Mutating a nanobody against a Fido domain protein from Elsinoe

The target was a Fido domain-containing protein from the fungus Elsinoe, and the sequence used may represent just one domain of it. The binding site lay near the C-terminal end, on two helical stretches and the loop between them. The binder was a nanobody (VHH) of 122 residues.

Target sequence: MATIRSTHFLTAANVQTLHRLIMGMEIPLSQPSMLSSACESPANLQHYTGETNKFQIASHLAEKVARNHPFQDGNKRTSLLAADVFLRLNGAHLSVGGSQAIDELANAQVNVVTGRWTGEELGKYYQKIGTH

Starting nanobody: QVQLVESGGGLVQAGGSLRLSCAASGLAFSTYAMGWFRQAPGKEREFVAAISVFDDTDYADSVKGRFTISRDNSKNTQYLQMNSLKPEDTAVYYCAARNRAEQSRGLDYDYWGQGTQVTVSS

Backbone model:
Amino acid sequence: MATIRSTHFLTAANVQTLHRLIMGMEIPLSQPSMLSSACESPANLQHYTGETNKFQIASHLAEKVARNHPFQDGNKRTSLLAADVFLRLNGAHLSVGGSQAIDELANAQVNVVTGRWTGEELGKYYQKIGTH
Amino acid sequence: QVQLVESGGGLVQAGGSLRLSCAASGLAFSTYAMGWFRQAPGKEREFVAAISVFDDTDYADSVKGRFTISRDNSKNTQYLQMNSLKPEDTAVYYCAARNRAEQSRGLDYDYWGQGTQVTVSS
């Protein structure tokens, strides 16, 4: 029997919940449409390119949340948590532990936001440090 | 401030081995492509070895099979294991870091160490 698993995507509401958990309080969205756009983009990537690598889809989500800057604060931390939650819903996760791993992941987010890395390179990095 | 510090250089007889180390401070080492270059007196600085963020390695033809680049992200350090050393390997060896995921054979690295002398005697 062929095993076909559909991708489980995060909604804007899911990401808002993650942001609230990170911040410990409700912080208003600065740009609600930017959050919706970021959350829809991974499904669009899969639809238009046929991308099936979940680490590439996760990095795309992380890139869009961080770059679109939908919250007043906590966008980078939320983008990282969103990527990890997406991976966990889809049978993988980022292997993070301790402050050094967090700093390394934060630097990777900065690299993609500043254009030093492509979103594809961020996805390869996630795959390197991730577990399925 | 980012600093790269090489160590492990010295004098060795032909056929011998040395292990160079490059310790980094002020950066998260695992997100940089790293390289080793060398410069003999009167010569241009030349590519020796490099390793990408993804652990893809590249070597100059003159050192392939004798030198091995590696990294230990937990120690924020990269290494160059140099075996079967020849007098032609005599040079100052430089550690370099590139704020890109992919390594380069060119000199387009963002950070450089001060260098460590390697002298291979006959």
């Amino acid at each position: 029997m062929a095993t076909i698993r559909s991708t489980h995507f995060l909604t804007a509401a899911n990401v808002q919940t993650l942001h609230r958990l990170i911040m410990g309080m409700e912080i208003p969205l600065s740009q609600p449409s930017m959050l919706s756009s970021a959350c829809e983009s991974p499904a669009n990537l899969q639809h238009y390119t046929g991308e099936t690598n979940k680490f590439q889809i996760a990095s795309h989500l992380a890139e869009k949340v961080a770059r679109n800057h939908p919250f007043q604060d906590g966008n980078k931390r939320t983008s990282l948590l969103a990527a990890d939650v997406f991976l966990r819903l889809n049978g993988a996760h980022l292997s993070v532990g301790g402050s050094q791993a967090i700093d390394e992941l934060a630097n990777a987010q900065v690299n993609v936001v500043t254009g030093r890395w492509t979103g594809e390179e961020l996805g390869k990095y996630y795959q390197k440090i991730g577990t399925h | 401030q980012v600093q790269l510090v090489e160590s492990g250089g010295g004098l060795v007889q032909a056929g011998g081995s040395l292990r160079l180390s490059c310790a980094a401070s002020g950066l998260a080492f695992s997100t940089y492509a790293m390289g080793w270059f060398r410069q003999a007196p009167g010569k241009e600085r030349e590519f020796v070895a490099a390793i990408s963020v993804f652990d893809d390695t590249d070597y100059a033809d003159s050192v392939k099979g004798r030198f091995t680049i590696s990294r230990d992200n937990s120690k924020n350090t990269q290494y160059l294991q140099m075996n079967s050393l020849k007098p032609e390997d005599t040079a100052v060896y430089y550690c370099a870091a590139r704020n890109r995921a992919e390594q380069s054979r060119g000199l387009d690295y963002d950070y450089w160490g001060q260098g460590t002398q390697v002298t291979v005697s006959s």

All structures and outcomes here were computed rather than measured, so every statement about binding is a prediction from a modelled interface. Residues are numbered sequentially along each chain, not by an antibody scheme.

In the starting model, the nanobody's CDR1 loop lay against target Glu104 and Asn107, CDR2 reached Lys124 and Lys128, and CDR3 approached Arg116 and Glu121. The loops converged on the target's aromatic Trp117 and Tyr125. Each mutant was made from, and compared with, the best design so far, called the parent.

T31R, in CDR1, was predicted to give a far worse binder. Thr31 had hydrogen-bonded to target Asn107 while nestling against Glu104, Trp117 and Tyr125. With arginine, the nanobody could not be placed reliably on the target. The long side chain probably did not fit a space suited to threonine, despite the opposite charge nearby.

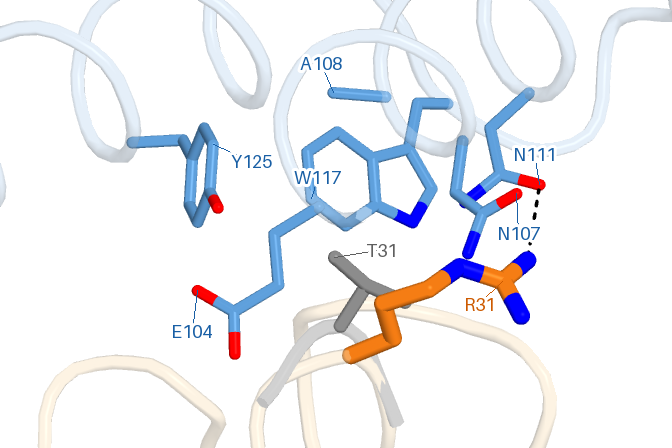
T31R, with the old side chain in gray, the new one in orange and target residues, including Glu104, Asn107, Trp117 and Tyr125, in blue. Dashes in these pictures mark polar contacts in a single prediction; the text counts only contacts that most of the models share.

With F54W, in CDR2, modelled engagement with the target faded sharply. Phe54 had rested against target Glu121, Lys124 and Tyr125, where a phenyl ring can meet both the tyrosine and the carbon stems of the charged residues. The mutant had no dependable bound structure, which suggested that tryptophan's larger ring was a poor match.

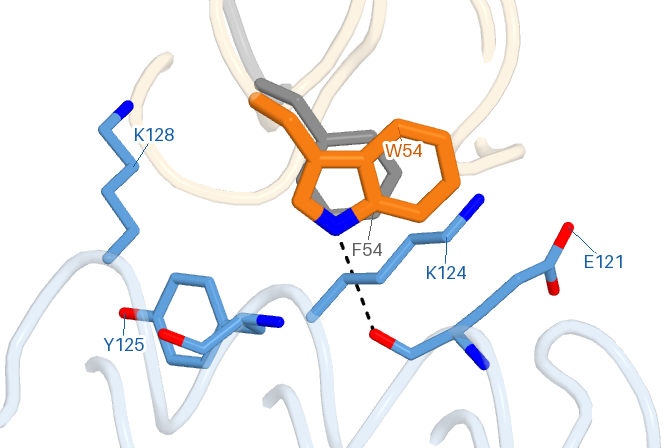
F54W beside target Glu121, Lys124, Tyr125 and Lys128.

A101Y, in CDR3, pushed predicted binding steeply downward. The methyl group of Ala101 had sat against target Trp117 and Glu121. No convincing complex emerged with tyrosine, perhaps because the loop lay too close to the target to admit a ring.

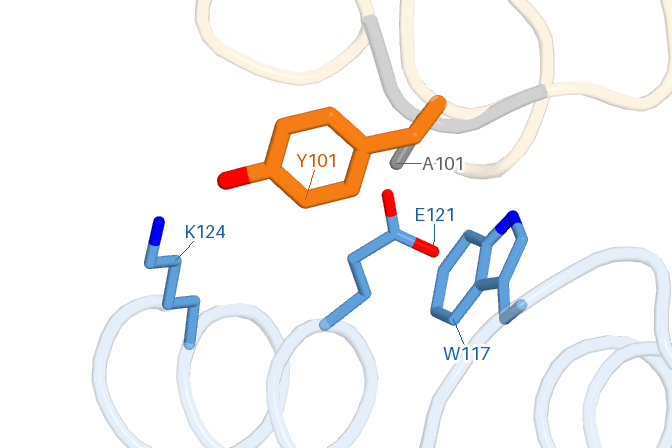
A101Y near target Trp117, Glu121 and Lys124.

The V53G mutant, altered in CDR2, fell far short of the parent in predicted binding. Val53 had leaned on target Trp117 and Tyr125, with its backbone hydrogen-bonded to Lys128. Glycine left the nanobody's placement uncertain. It has no side chain to cover those rings and may also have loosened the loop.

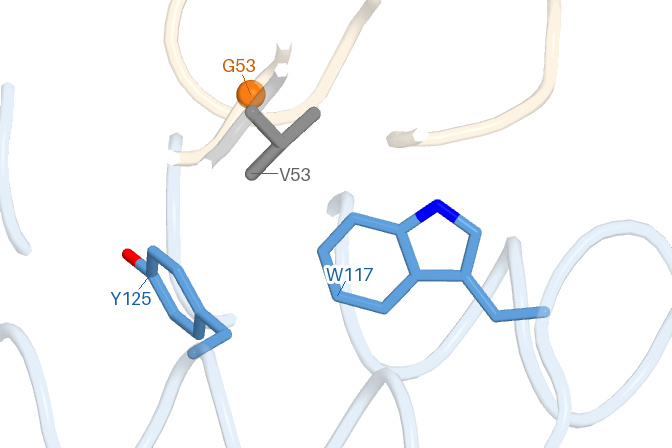
V53G facing target Trp117 and Tyr125.

S30L, in CDR1, was computed to be a much poorer binder. Ser30 had formed hydrogen bonds with target Glu104 and Tyr125, whereas the mutant yielded no trustworthy arrangement. Leucine is bulkier and nonpolar, and it may have crowded the acidic side chain of Glu104.

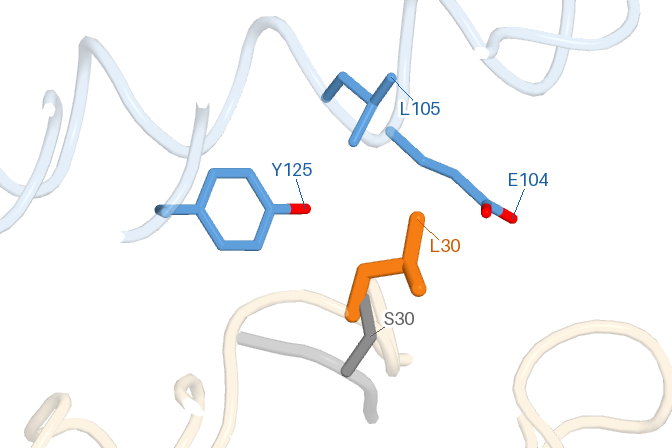
S30L next to target Glu104, Leu105 and Tyr125.

The F54S mutant's predicted hold on the target weakened greatly. A small hydroxyl-bearing side chain replaced the ring that had covered target Glu121, Lys124 and Tyr125, and the model settled on no clear binding mode. Lost nonpolar surface was a plausible cause.

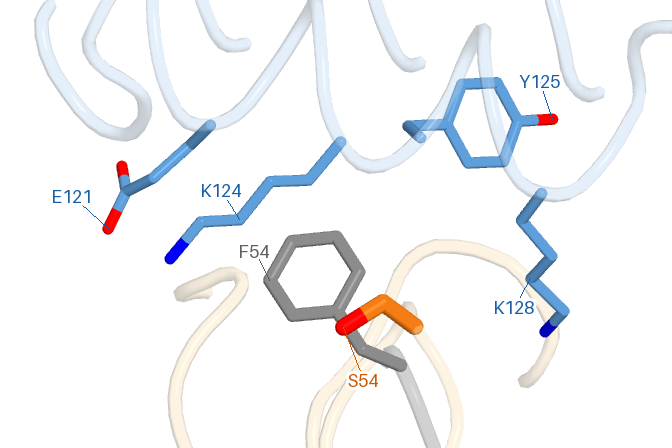
F54S with target Glu121, Lys124, Tyr125 and Lys128.

F54H drove expected binding far down. Histidine kept a flat ring at the position that had met target Tyr125 and Lys124, yet it gave no reliable complex. Its ring is smaller and more polar than phenylalanine's, so flatness alone was apparently insufficient.

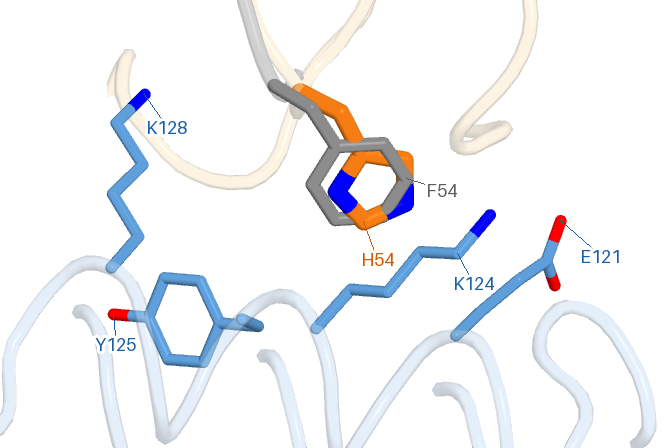
F54H alongside target Glu121, Lys124, Tyr125 and Lys128.

The F54Y mutant's modelled binding trailed the parent's by a wide margin. Tyrosine adds only a hydroxyl to phenylalanine, but even this left the bound position in doubt. The patch formed by target Glu121, Lys124 and Tyr125 may have offered that group neither room nor a well-placed partner.

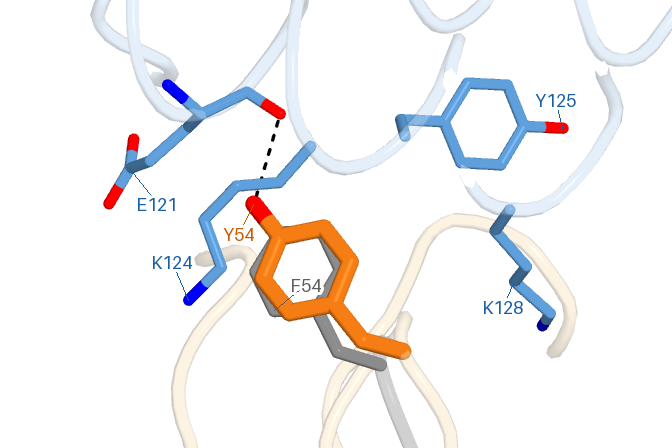
F54Y near target Glu121, Lys124, Tyr125 and Lys128.

F54L came out as a far weaker binder in the prediction. Leucine preserved nonpolar character but gave up the flat face that had lain against target Tyr125 and its neighbours, and no credible complex resulted. Taken together, the substitutions at this position suggested that phenylalanine's size, shape and low polarity all mattered.

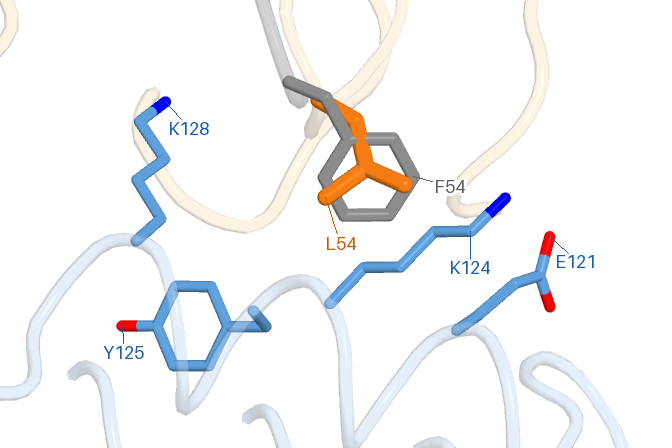
F54L opposite target Glu121, Lys124, Tyr125 and Lys128.

With V53F, computed engagement dropped drastically. A phenyl ring could in principle stack on target Trp117 or Tyr125, which Val53 had touched, but the nanobody found no well-defined seat. Since glycine had also fared badly, the space seemed to call for a side chain of intermediate size.

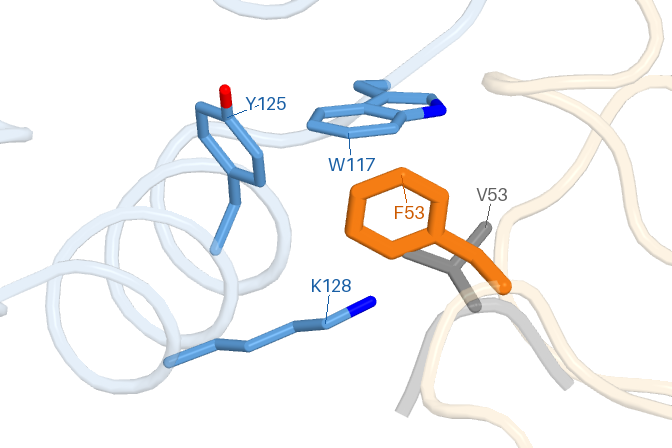
V53F beside target Trp117, Tyr125 and Lys128.

S30F sent predicted binding sharply lower. It put a large nonpolar ring where serine had hydrogen-bonded to target Glu104 and Tyr125, and the complex could not be modelled with confidence. As with leucine, excess bulk was a reasonable explanation.

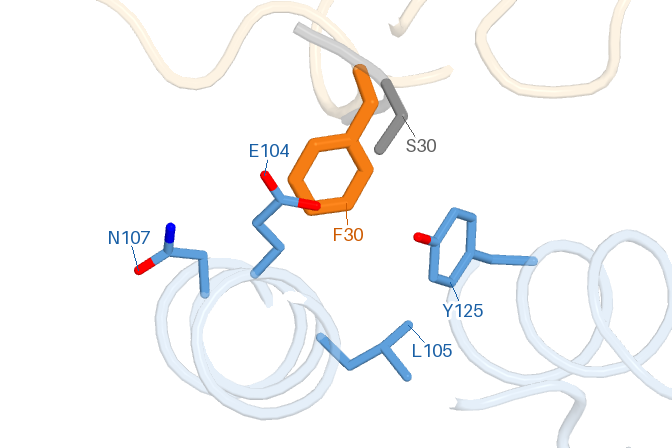
S30F among target Glu104, Leu105, Asn107 and Tyr125.

The L107N mutant, changed in CDR3, roughly matched the parent in predicted binding. Neither leucine nor asparagine at nanobody position 107 made lasting contact with the target, which probably explained why the change in polarity mattered so little. The starting design remained the parent.

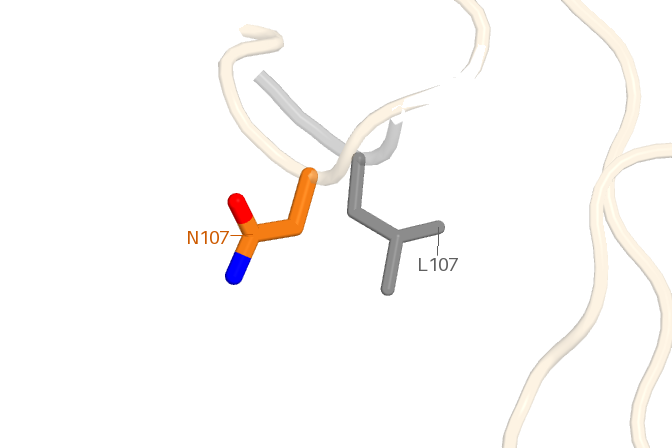
L107N, with no target residue close enough to be drawn.

R100G, in CDR3, was predicted to make a better binder. Arg100 had only grazed target Gly115, Arg116 and Trp117, and glycine likewise just brushed Arg116 and Trp117. Elsewhere, nanobody Ala28 came to rest on target Asn107, and framework Asn76 gained a hydrogen bond to target Gln100. Removing a long, positive side chain near Arg116 may have let the nanobody settle more closely. This mutant became the parent.

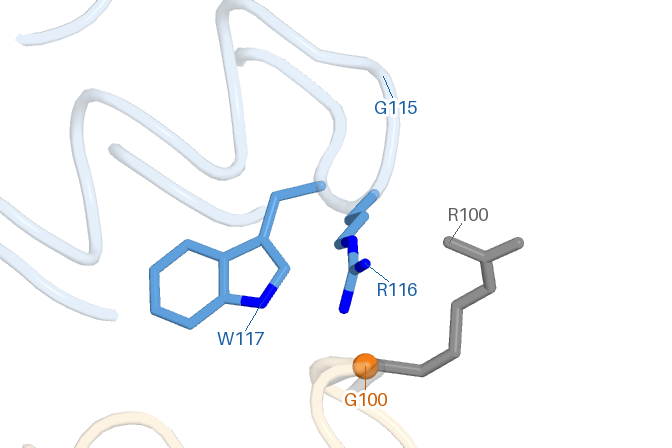
R100G near target Gly115, Arg116 and Trp117.

When S30G was added, modelled engagement with the target strengthened. Serine's hydrogen bonds to target Glu104 and Tyr125 gave way to a bond from the Gly30 backbone to Glu104. Framework Asn73 also recovered a backbone hydrogen bond to target Gln100 that had been present in the starting design. Alongside the leucine and phenylalanine results, this implied that smallness mattered more here than the hydroxyl. The parent now carried R100G/S30G.

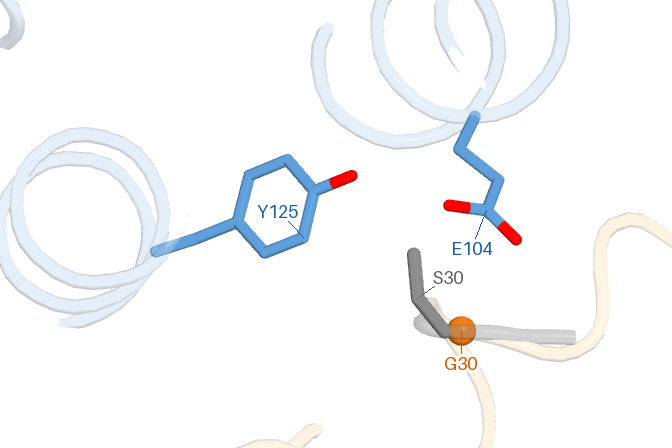
S30G next to target Glu104 and Tyr125.

D55N, in CDR2, moved predicted binding downward. Asp55 had formed a salt bridge with target Lys128, while asparagine, similar in shape but uncharged, made only glancing contact. Nanobody Asn99 gained a hydrogen bond to target Asn111, and nanobody Asp110 a salt bridge to target Arg116, but these apparently did not compensate. The mutation was not kept.

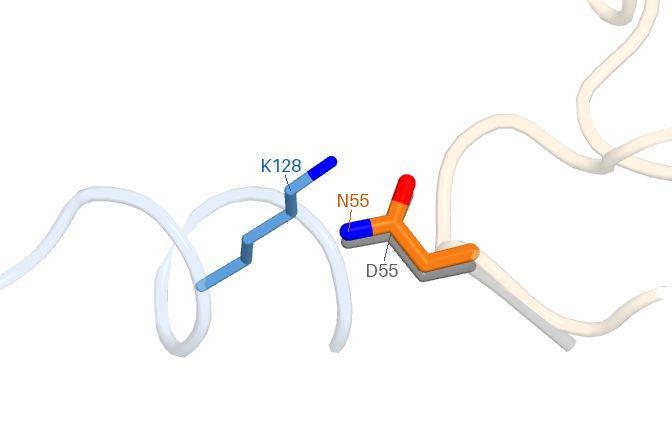
D55N facing target Lys128.

The A28N mutant, altered in CDR1, greatly underperformed the parent in computed binding. Ala28 had fitted against target Glu104 and Asn107. Asparagine still touched Glu104 and hydrogen-bonded to the backbone of target Gln100, while nanobody Thr31 picked up packing against Asn107. However, the hydrogen bonds from nanobody Gly30 to Glu104 and from nanobody Asn76 to Gln100 disappeared. The larger side chain seemed to gain its bond at its neighbours' expense, and alanine stayed.

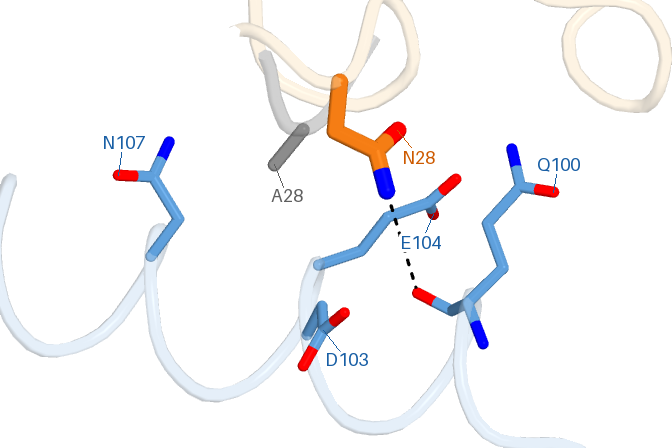
A28N beside target Gln100, Asp103, Glu104 and Asn107.

D110V, in CDR3, yielded a better binder by prediction. Neither the parent's aspartate nor the new valine was in steady contact with the target, so the contacts did not explain the gain. An indirect effect on loop shape was possible. The parent became R100G/S30G/D110V.

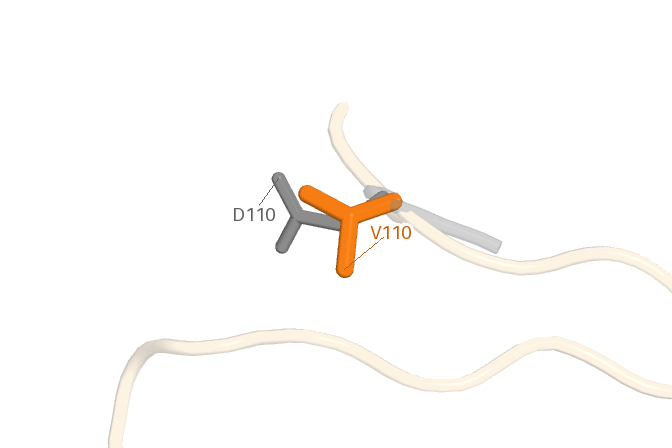
D110V, with no target residue near enough to be shown.

With V53P, expected engagement with the target declined. Proline kept valine's contact with target Trp117 and its backbone hydrogen bond to Lys128, but no longer reached Tyr125. Nanobody Phe54 gained contact with Trp117, nanobody Asn99 traded a backbone hydrogen bond to Trp117 for a bond to target Arg116, and framework Arg71 came close to the similarly charged Lys128. Lost packing and charge repulsion may both have contributed, and valine was retained.

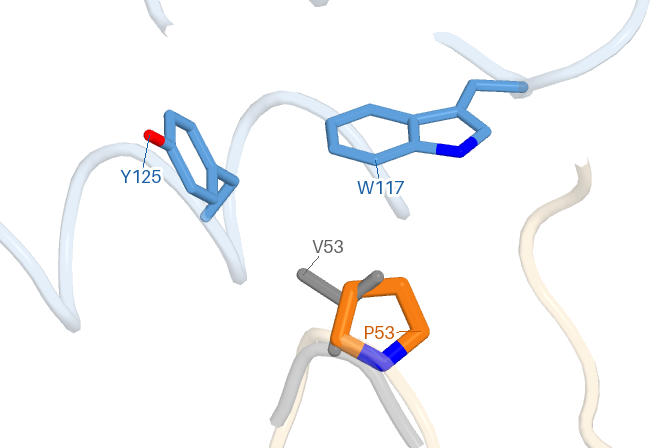
V53P against target Trp117 and Tyr125.

The best design overall was R100G/S30G/D110V. Its interface was modelled with confidence, and it was predicted to bind far better than the starting nanobody.

Final nanobody: QVQLVESGGGLVQAGGSLRLSCAASGLAFGTYAMGWFRQAPGKEREFVAAISVFDDTDYADSVKGRFTISRDNSKNTQYLQMNSLKPEDTAVYYCAARNGAEQSRGLDYVYWGQGTQVTVSS

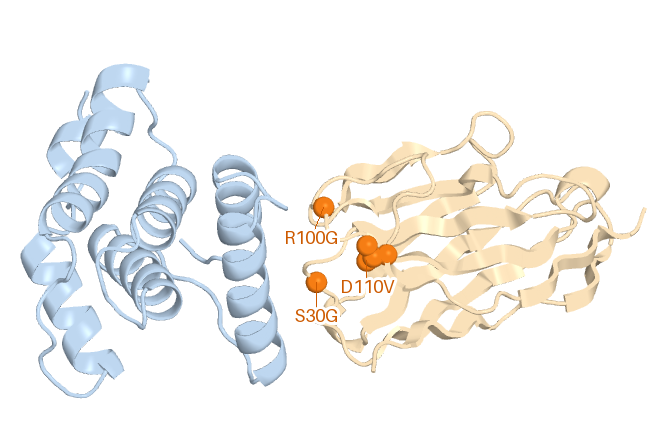
The whole final complex, with the target in pale blue, the nanobody in pale orange and the changes R100G/S30G/D110V as orange spheres.

For this target, the predictions favored a binder that covered Trp117 and Tyr125 with closely fitting side chains. On the nanobody, that meant threonine at position 31, also hydrogen-bonded to target Asn107, valine at 53, phenylalanine at 54 and a small alanine at 101. Every replacement tried at these positions lowered predicted binding, even the conservative F54Y. Beside this core, a negative charge at position 55 was preferred opposite target Lys128.

Around the edges, the predictions favored small residues. Alanine at nanobody position 28 and glycine at 30 lay close against target Glu104, in an arrangement where framework Asn73 and Asn76 could hydrogen-bond to target Gln100. Glycine was preferred to arginine at nanobody position 100, near target Arg116, and valine to aspartate at 110, for reasons the contacts left open. The changes to avoid, according to the models, were added bulk at nanobody positions 28, 30, 31 and 101, a different size or shape at 53 and 54, and loss of the charge at 55.